Tuning a nanobody against a NIPSNAP protein

The target is a NIPSNAP domain-containing protein from a Caldilineaceae bacterium.

Target sequence: MLVDRRILHIARDKMDEAVTILTQELARVSWQRPARVYRPAVAAFDQIIVEVEFENWEEMEGFWAGWNGAPETAEFWKMWAEVARPGGSRELWETTE

Starting nanobody, numbered sequentially along the chain: QVQLVESVGGLVQPGDSLRLSCAASGPPYGLFAMAWFRQVPGKEREFVSHINSSGITYYADSVEGRFTISRDSAKRTVYLQMNTLAPEDTAAYYCAARDFFNGRYTDPEWWQSWGQGTLVTVSS

This is the structural model for those sequences.
């Protein structure tokens, strides 16, 4: 499995709202593979991790292209702009099992 | 991280057209939103155009109707067709990419990868 991990920077005092926006969007998309949102327990402040699993690169590319093309995604983008900060990173991992 | 290489720019006259290209290499592929920014010496980088992974396009008001951004997914290349060039379009043009389409796409801080830039000069 391919794990697409994004580390997102969140505006000060916007963590609860950011988590709500992300979890609602994941529920709306209803992806058939594991998808998770992580907030800090003991970690860097004002960061969220989002992980989505895919079988391979082709499935991952198709998923993000479909998401970016959906009209409902524009509403997510508007809400996200109000809680996010610039920065962050992306990592792609393969599971060993 | 993605590496971006812009085509050679050029010196043109007012009213001319010029096409820039930017080739992306390195992982991750296919998930980037890609953009063009430009910079006049002494000023901040200015948003020009943006294309997402689904081909949806956005333009700055100053270039809408004159410039066209497009993408060739097979070649992992983004293009900027610049028509009806004017002296105010003289700038260094930068290709940019990011892994996740969100936030304020007109703000350079929201873009993670940058090309080295290419100079476009429109003579007066």
């Amino acid at each position: 499995m391919l794990v697409d991990r994004r580390i997102l920077h969140i505006a000060r005092d916007k963590m609860d709202e950011a988590v709500t926006i992300l979890t609602q969007e994941l529920a709306r998309v209803s992806w058939q593979r594991p998808a998770r949102v992580y907030r800090p327990a003991v970690a860097a402040f004002d960061q969220i991790i989002v992980e989505v699993e895919f079988e391979n690169w082709e499935e991952m590319e198709g998923f993000w292209a479909g998401w970016n093309g959906a009209p409902e995604t524009a509403e997510f983008w508007k809400m996200w702009a109000e809680v996010a900060r610039p920065g962050g990173s992306r990592e792609l991992w393969e599971t060993t099992e | 991280q993605v590496q971006l290489v812009e085509s050679v720019g050029g010196l043109v006259q007012p009213g001319d057209s010029l096409r820039l290209s930017c080739a992306a290499s390195g992982p991750p592929y296919g998930l980037f939103a890609m953009a063009w920014f430009r910079q006049v010496p002494g000023k901040e980088r200015e948003f020009v155009s943006h294309i997402n992974s689904s081909g949806i396009t956005y333009y700055a008001d100053s270039v809408e109707g004159r410039f066209t951004i497009s993408r060739d997914s097979a070649k992992r290349t983004v293009y900027l067709q610049m028509n009806t060039l004017a002296p105010e379009d003289t700038a260094a043009y930068y290709c940019a990419a990011r892994d996740f389409f969100n936030g304020r796409y007109t703000d350079p801080e929201w873009w993670q990868s940058w090309g080295q830039g290419t100079l476009v000069t429109v003579s007066s």

All structures and effects on binding here are computed estimates, untested by experiment.

True or false: changing the nanobody's alanine 33 to tyrosine, serine 54 to glycine and phenylalanine 100 to isoleucine barely affects binding. False; predicted binding improves, making this the best design so far. The starting design has no reliable placement on the target. Now Tyr33 in CDR1 rests on the target's Asn68 and hydrogen-bonds to it, while Ile100 in CDR3 lies against the target's Gly88, Ser89 and Arg90. Gly54 in CDR2 only grazes the surface, and no single change can claim the gain.

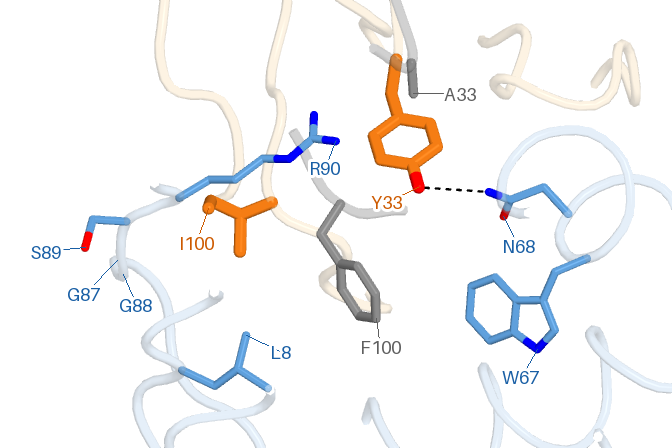
Phenylalanine 100 to isoleucine and alanine 33 to tyrosine near the target's Asn68 and Gly88 to Arg90, with old side chains gray, new ones orange and target residues blue. Here and below, any dashes link polar atoms that lie close in one sampled model; the text goes by what most predictions agree on, which may be fewer bonds.

Is it worth changing glycine 54 to lysine and arginine 104 to leucine? Probably not; predicted binding falls sharply, and the model cannot place the nanobody. Gly54 skims the target's Ala65, Asn68 and Gly69, where lysine may not fit. Leucine also cannot copy Arg104's side-chain hydrogen bond to the backbone of the target's Ala81.

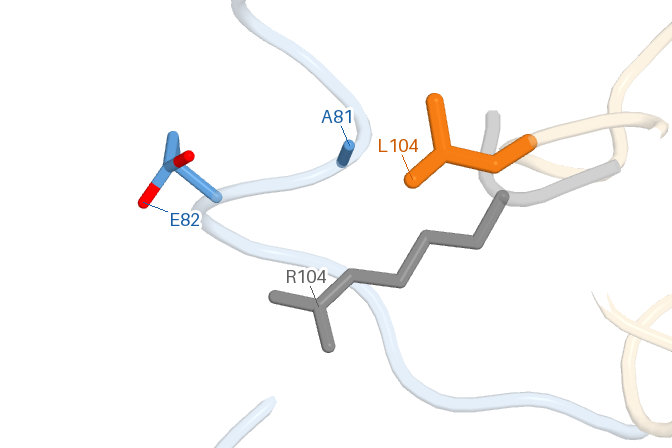
Arginine 104 to leucine beside the target's Ala81 and Glu82.

What happens to affinity with phenylalanine 101 to glutamine and arginine 104 to lysine? Predicted affinity falls. Phe101 nestles among the target's Arg6, Trp67, Phe76 and Trp77, whereas Gln101 keeps only Trp77. Lys104 preserves arginine's contacts, so the likelier cause is trading a ring for a polar amide in an aromatic pocket.

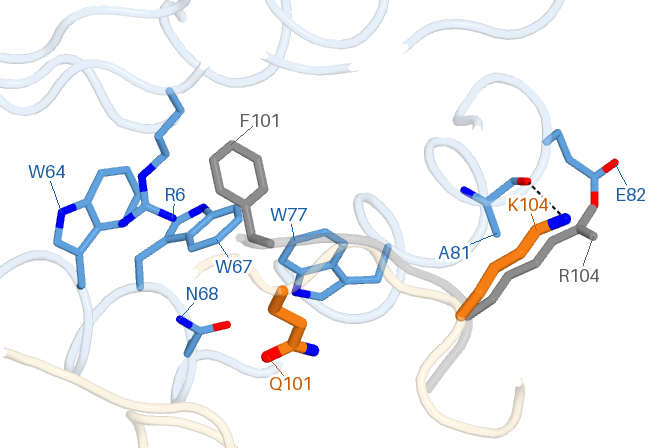
Phenylalanine 101 to glutamine and arginine 104 to lysine, with the target's Arg6, Trp67, Trp77 and Ala81.

Take glycine 54 to asparagine with glutamate 109 to serine: does binding drop? Yes, steeply in the prediction, leaving no dependable pose. Even asparagine may crowd position 54, though shortening Glu109, which leans on the target's Pro86, could also contribute.

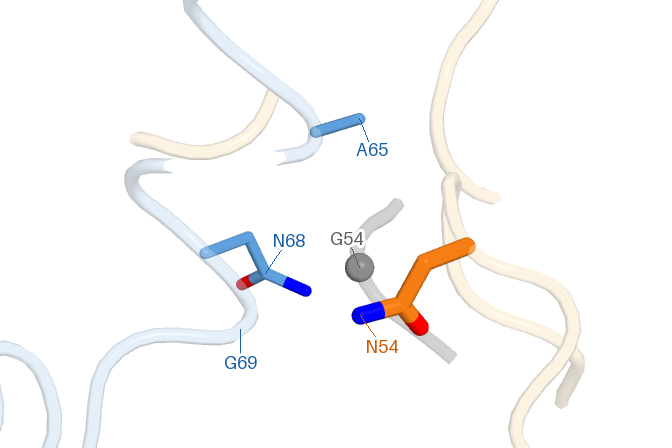
Glycine 54 to asparagine by the target's Ala65, Asn68 and Gly69.

True or false: glycine 30 to serine with aspartate 99 to serine makes little difference. False; modelled binding improves, and both changes stay. Gly30 hardly reaches the target's helical Glu61, but Ser30 hydrogen-bonds to it and to Trp57, and bonds through its backbone to the target's Arg90. These bonds plausibly outweigh Ser99's looser contact with Arg90 and the loss of Tyr33's hold on Asn68.

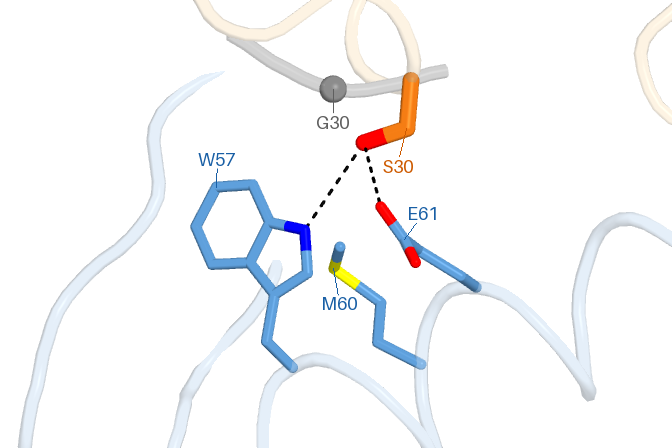
Glycine 30 to serine beside the target's Trp57, Met60 and Glu61.

Would asparagine 102 to alanine and arginine 104 to lysine pay off? Probably not; a large loss of binding is predicted. Asn102 rests on the target's Ala84 and bonds to Arg85's backbone, while Ala102 merely brushes Trp77 and Trp80. Lys104 loses arginine's bond to the target's Ala81, and Ile100 slips off the target's Arg6 and Leu8. Several holds may be loosening at once in this setting.

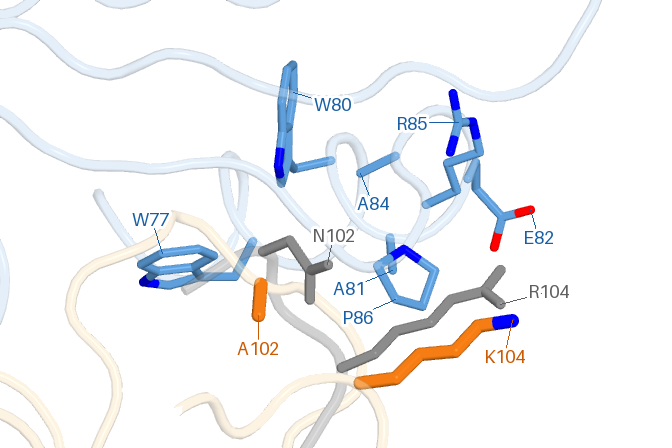
Asparagine 102 to alanine and arginine 104 to lysine, with the target's Trp77, Trp80, Ala81, Ala84 and Arg85.

How does affinity respond to leucine 31 to isoleucine, tyrosine 33 to lysine and serine 99 to phenylalanine? Computed affinity plunges, and the placement becomes uncertain. Leu31 fits against the target's Trp57, Arg90 and Leu92, where isoleucine's different branching may sit badly. Phe99 could also crowd the target's Gly88 to Arg90, and Lys33 removes a ring near Asn68.

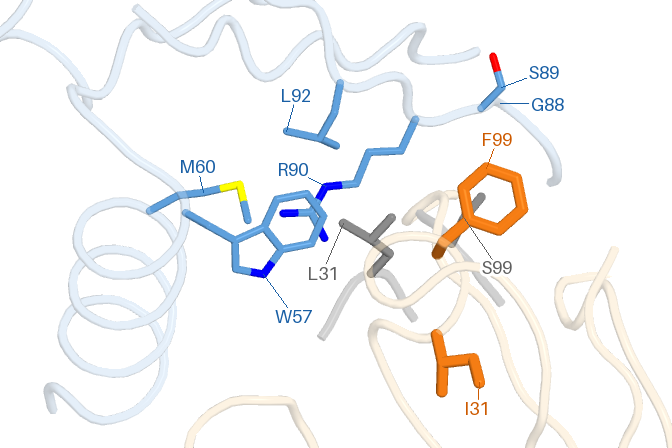
Leucine 31 to isoleucine and serine 99 to phenylalanine, overlaid on the earlier pose near the target's Trp57, Arg90 and Leu92.

Consider leucine 31 to glutamate with isoleucine 100 to leucine: does binding drop? Yes, it is predicted to. Glu31 keeps none of leucine's contacts, as might be expected of a charge on a greasy patch, and neighboring Ser30 lets go of the target's Trp57 and Glu61. Leu100 retains most of isoleucine's contacts but misses the target's Leu8.

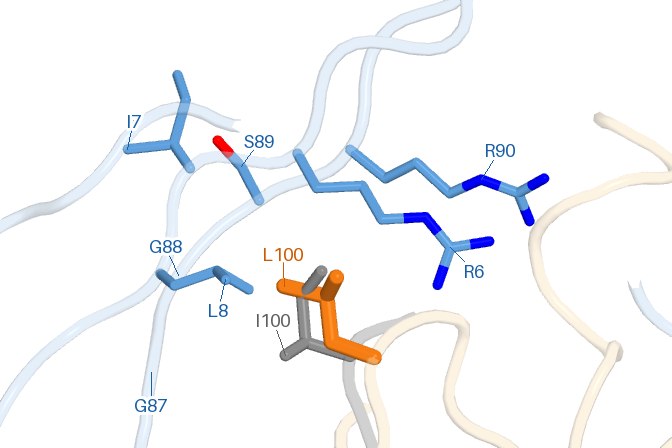
Isoleucine 100 to leucine among the target's Arg6, Leu8 and Gly88 to Arg90.

True or false: proline 28 to tryptophan, serine 30 to asparagine and tryptophan 110 to asparagine leave binding much the same. False; predicted binding deteriorates badly, with no trustworthy pose. Pro28 sits on the target's Trp57, Ser30 bonds to Trp57 and Glu61, and Trp110 covers the target's Arg85 and Pro86. Disturbing any of these fits could be responsible.

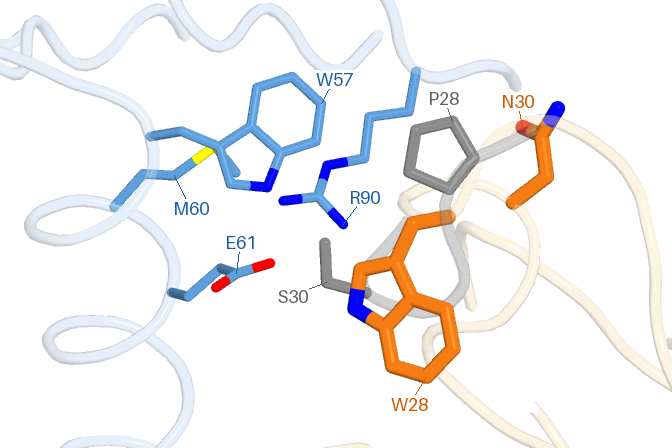
Serine 30 to asparagine and proline 28 to tryptophan, overlaid on the earlier pose by the target's Trp57 and Glu61.

Are phenylalanine 101 to tryptophan, asparagine 102 to arginine and glycine 103 to alanine worth making? Probably not; expected binding falls far, and no clear pose emerges. All three enlarge a stretch of CDR3 lying by the target's Trp77, Ala81 and Ala84, which may lack the room.

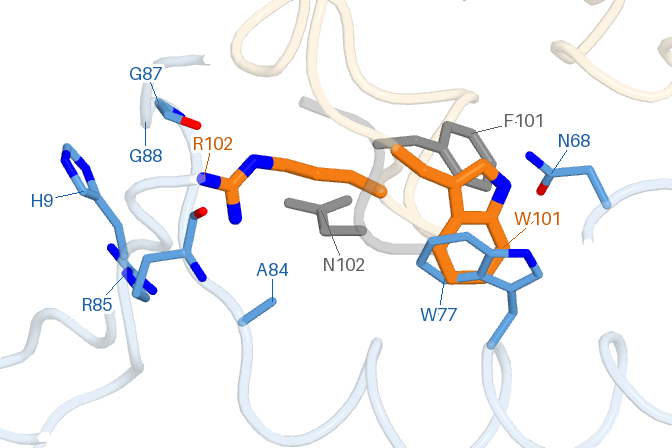
Phenylalanine 101 to tryptophan and asparagine 102 to arginine, overlaid on the earlier pose near the target's Trp77, Ala84 and Arg85.

What do asparagine 52 to threonine and isoleucine 56 to asparagine do to affinity? It falls heavily in the model, which finds no convincing placement. In CDR2, Asn52 bonds to the backbone of the target's Asn68, and Ile56 covers the target's Gly69. Threonine may be too short for that bond, and asparagine makes a poorer nonpolar cover.

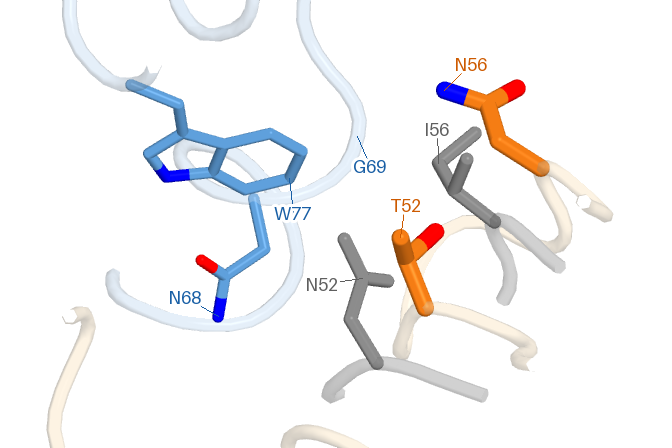
Asparagine 52 to threonine and isoleucine 56 to asparagine by the target's Asn68 and Gly69.

With leucine 31 to lysine, isoleucine 100 to leucine and glycine 103 to leucine, does binding drop? Yes, the predicted drop is large, and the pose is unresolved. Lys31 again brings charge to the patch around the target's Trp57 and Leu92. Leu103 adds bulk where glycine skirts the target's Trp77 and Ala81, and Leu100's share is unclear.

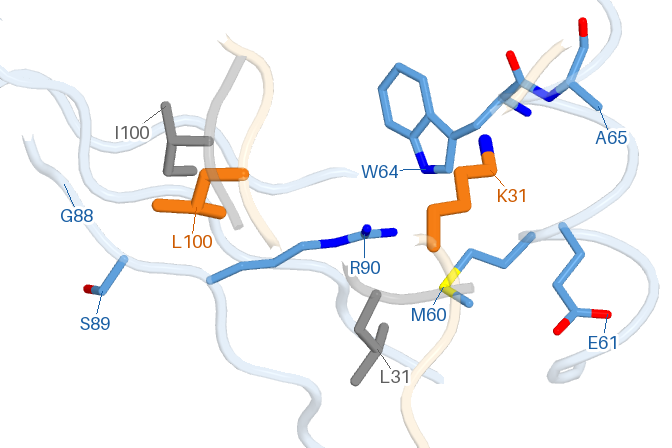
Isoleucine 100 to leucine and leucine 31 to lysine, overlaid on the earlier pose near the target's Met60, Glu61 and Arg90.

True or false: leucine 31 to valine with arginine 104 to tyrosine hardly alters binding. False; computed binding is far weaker, with no settled pose. Valine may fall short of the target's Trp57 and Leu92, while tyrosine puts a stiff ring where flexible arginine meets the target's Ala81.

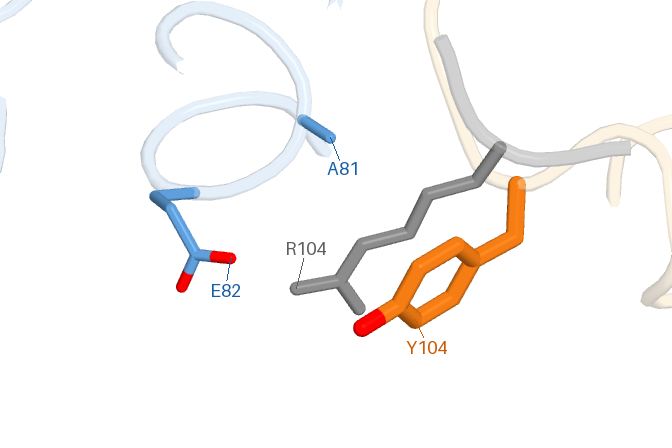
Arginine 104 to tyrosine, overlaid on the earlier pose beside the target's Ala81 and Glu82.

Is there anything to gain from tyrosine 29 to leucine, phenylalanine 32 to tyrosine and arginine 104 to lysine? Probably, yes; binding is predicted to improve, and all three carry forward. Positions 29 and 32 make no lasting target contact before or after, and Lys104 touches the target's Ala81 without arginine's hydrogen bond. The benefit may be indirect: Tyr33 regains the target's Asn68, and the backbone bond to Arg90 passes from Ser30 to Leu31, though Ser30 loses its bond to Trp57.

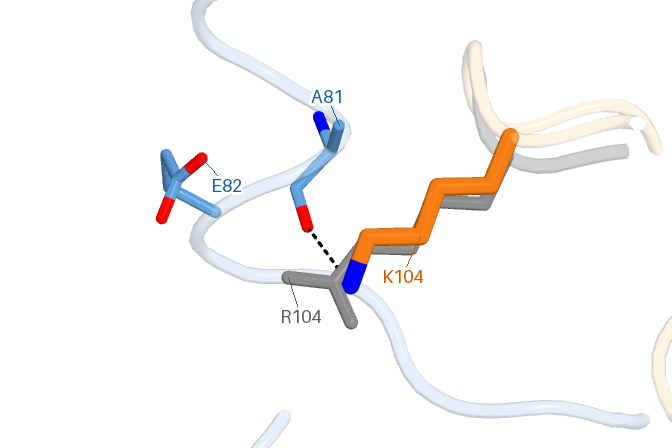
Arginine 104 to lysine beside the target's Ala81 and Glu82.

What happens to affinity with serine 99 back to aspartate and asparagine 102 to alanine? Predicted affinity rises, giving a new best design so far. Asp99 keeps serine's contact with the target's Arg90, a suitable partner for an acid, and adds a backbone hydrogen bond to Arg6. Ala102 gives up the target's Ala81 and Ala84, and Ile100 loses contacts, but Phe101 gains the target's Arg6 and Leu8 and Tyr33 reaches Trp77. Ala102 with Lys104 fared badly earlier, so their effect seems to depend on the surrounding residues.

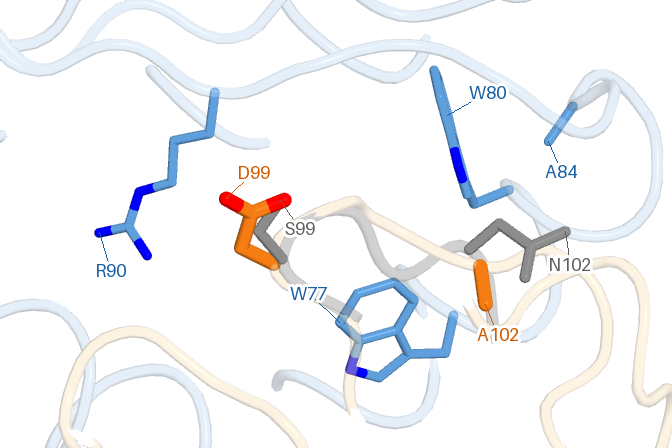
Asparagine 102 to alanine and serine 99 to aspartate, with the target's Trp77, Trp80, Ala84 and Arg90.

Try glycine 54 to tryptophan with alanine 102 to tryptophan: does binding drop? Yes, drastically by prediction, and the nanobody has no firm placement. Gly54 lies just off the target's Ala65, Asn68 and Gly69, and Ala102 just off Trp77 and Trp80. Such light contact apparently need not mean room for a large ring.

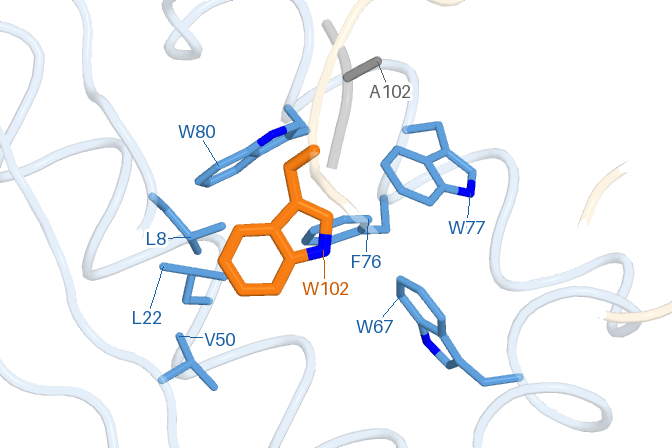
Alanine 102 to tryptophan, overlaid on the earlier pose among the target's Trp67, Phe76, Trp77 and Trp80.

True or false: tyrosine 58 to lysine, arginine 98 to isoleucine and tyrosine 105 to leucine change binding very little. False; modelled binding improves, and the changes are kept. None of these positions holds the target before or after, so their own contacts cannot explain it. Elsewhere, Leu31 settles on the target's Arg90, Ile100 regains Leu8, and the nanobody's Gln112 bonds to the backbone of Gly88.

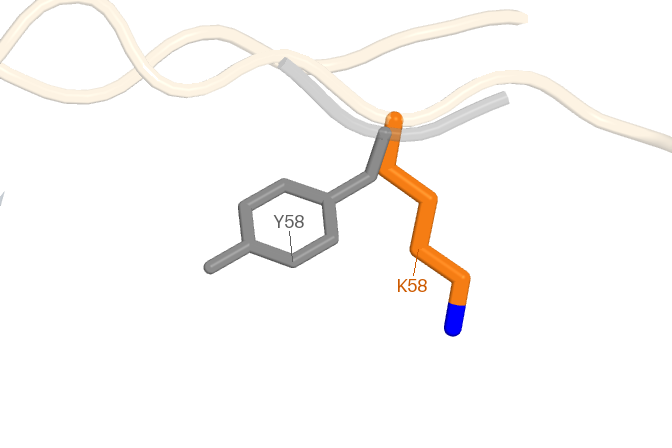
Tyrosine 58 to lysine, with no target residue near enough to draw.

That mutant is the best overall, with a confidently modelled interface and far better predicted binding than the start.

Final sequence: QVQLVESVGGLVQPGDSLRLSCAASGPPLSLYYMAWFRQVPGKEREFVSHINSGGITKYADSVEGRFTISRDSAKRTVYLQMNTLAPEDTAAYYCAAIDIFAGKLTDPEWWQSWGQGTLVTVSS

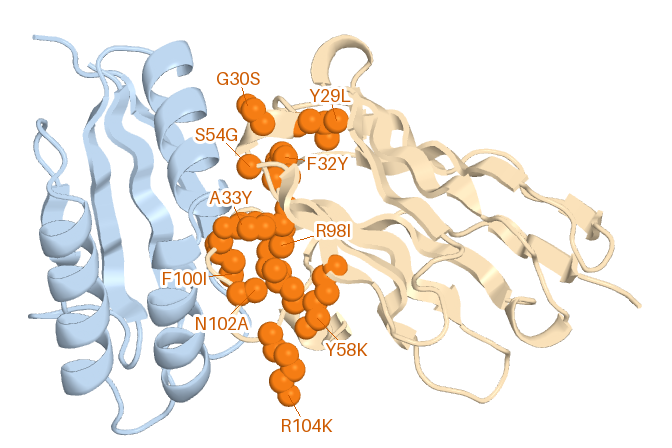
The final complex, with the target pale blue, the nanobody pale orange and side chains that differ from the start as orange spheres.

The predictions favor two hydrophobic anchors on the nanobody. Phe101 fills the pocket formed by the target's Arg6, Leu8, Trp64, Trp67, Phe76, Trp77 and Trp80, and Leu31 sits against the target's Trp57, Met60, Arg90 and Leu92. Supporting nonpolar contact comes from Pro28 on the target's Trp57, Ile56 on Gly69, Ile100 on Leu8, Gly88 and Ser89, and Trp110 on Ala84 to Pro86.

Around these, the models favor hydrogen-bonding side chains: Ser30 for the target's Glu61, Tyr33, Asn52 and Ser53 for its Asn68, and Gln112 for its Gly88 backbone, with Asp99 beside its Arg90. They disfavor mutants that replace either anchor, enlarge Gly54 or Gly103, put bulk at 99 or 102, or swap the long basic residue at 104 for leucine or tyrosine. Because every mutant combines changes, these preferences remain inferences about the individual positions.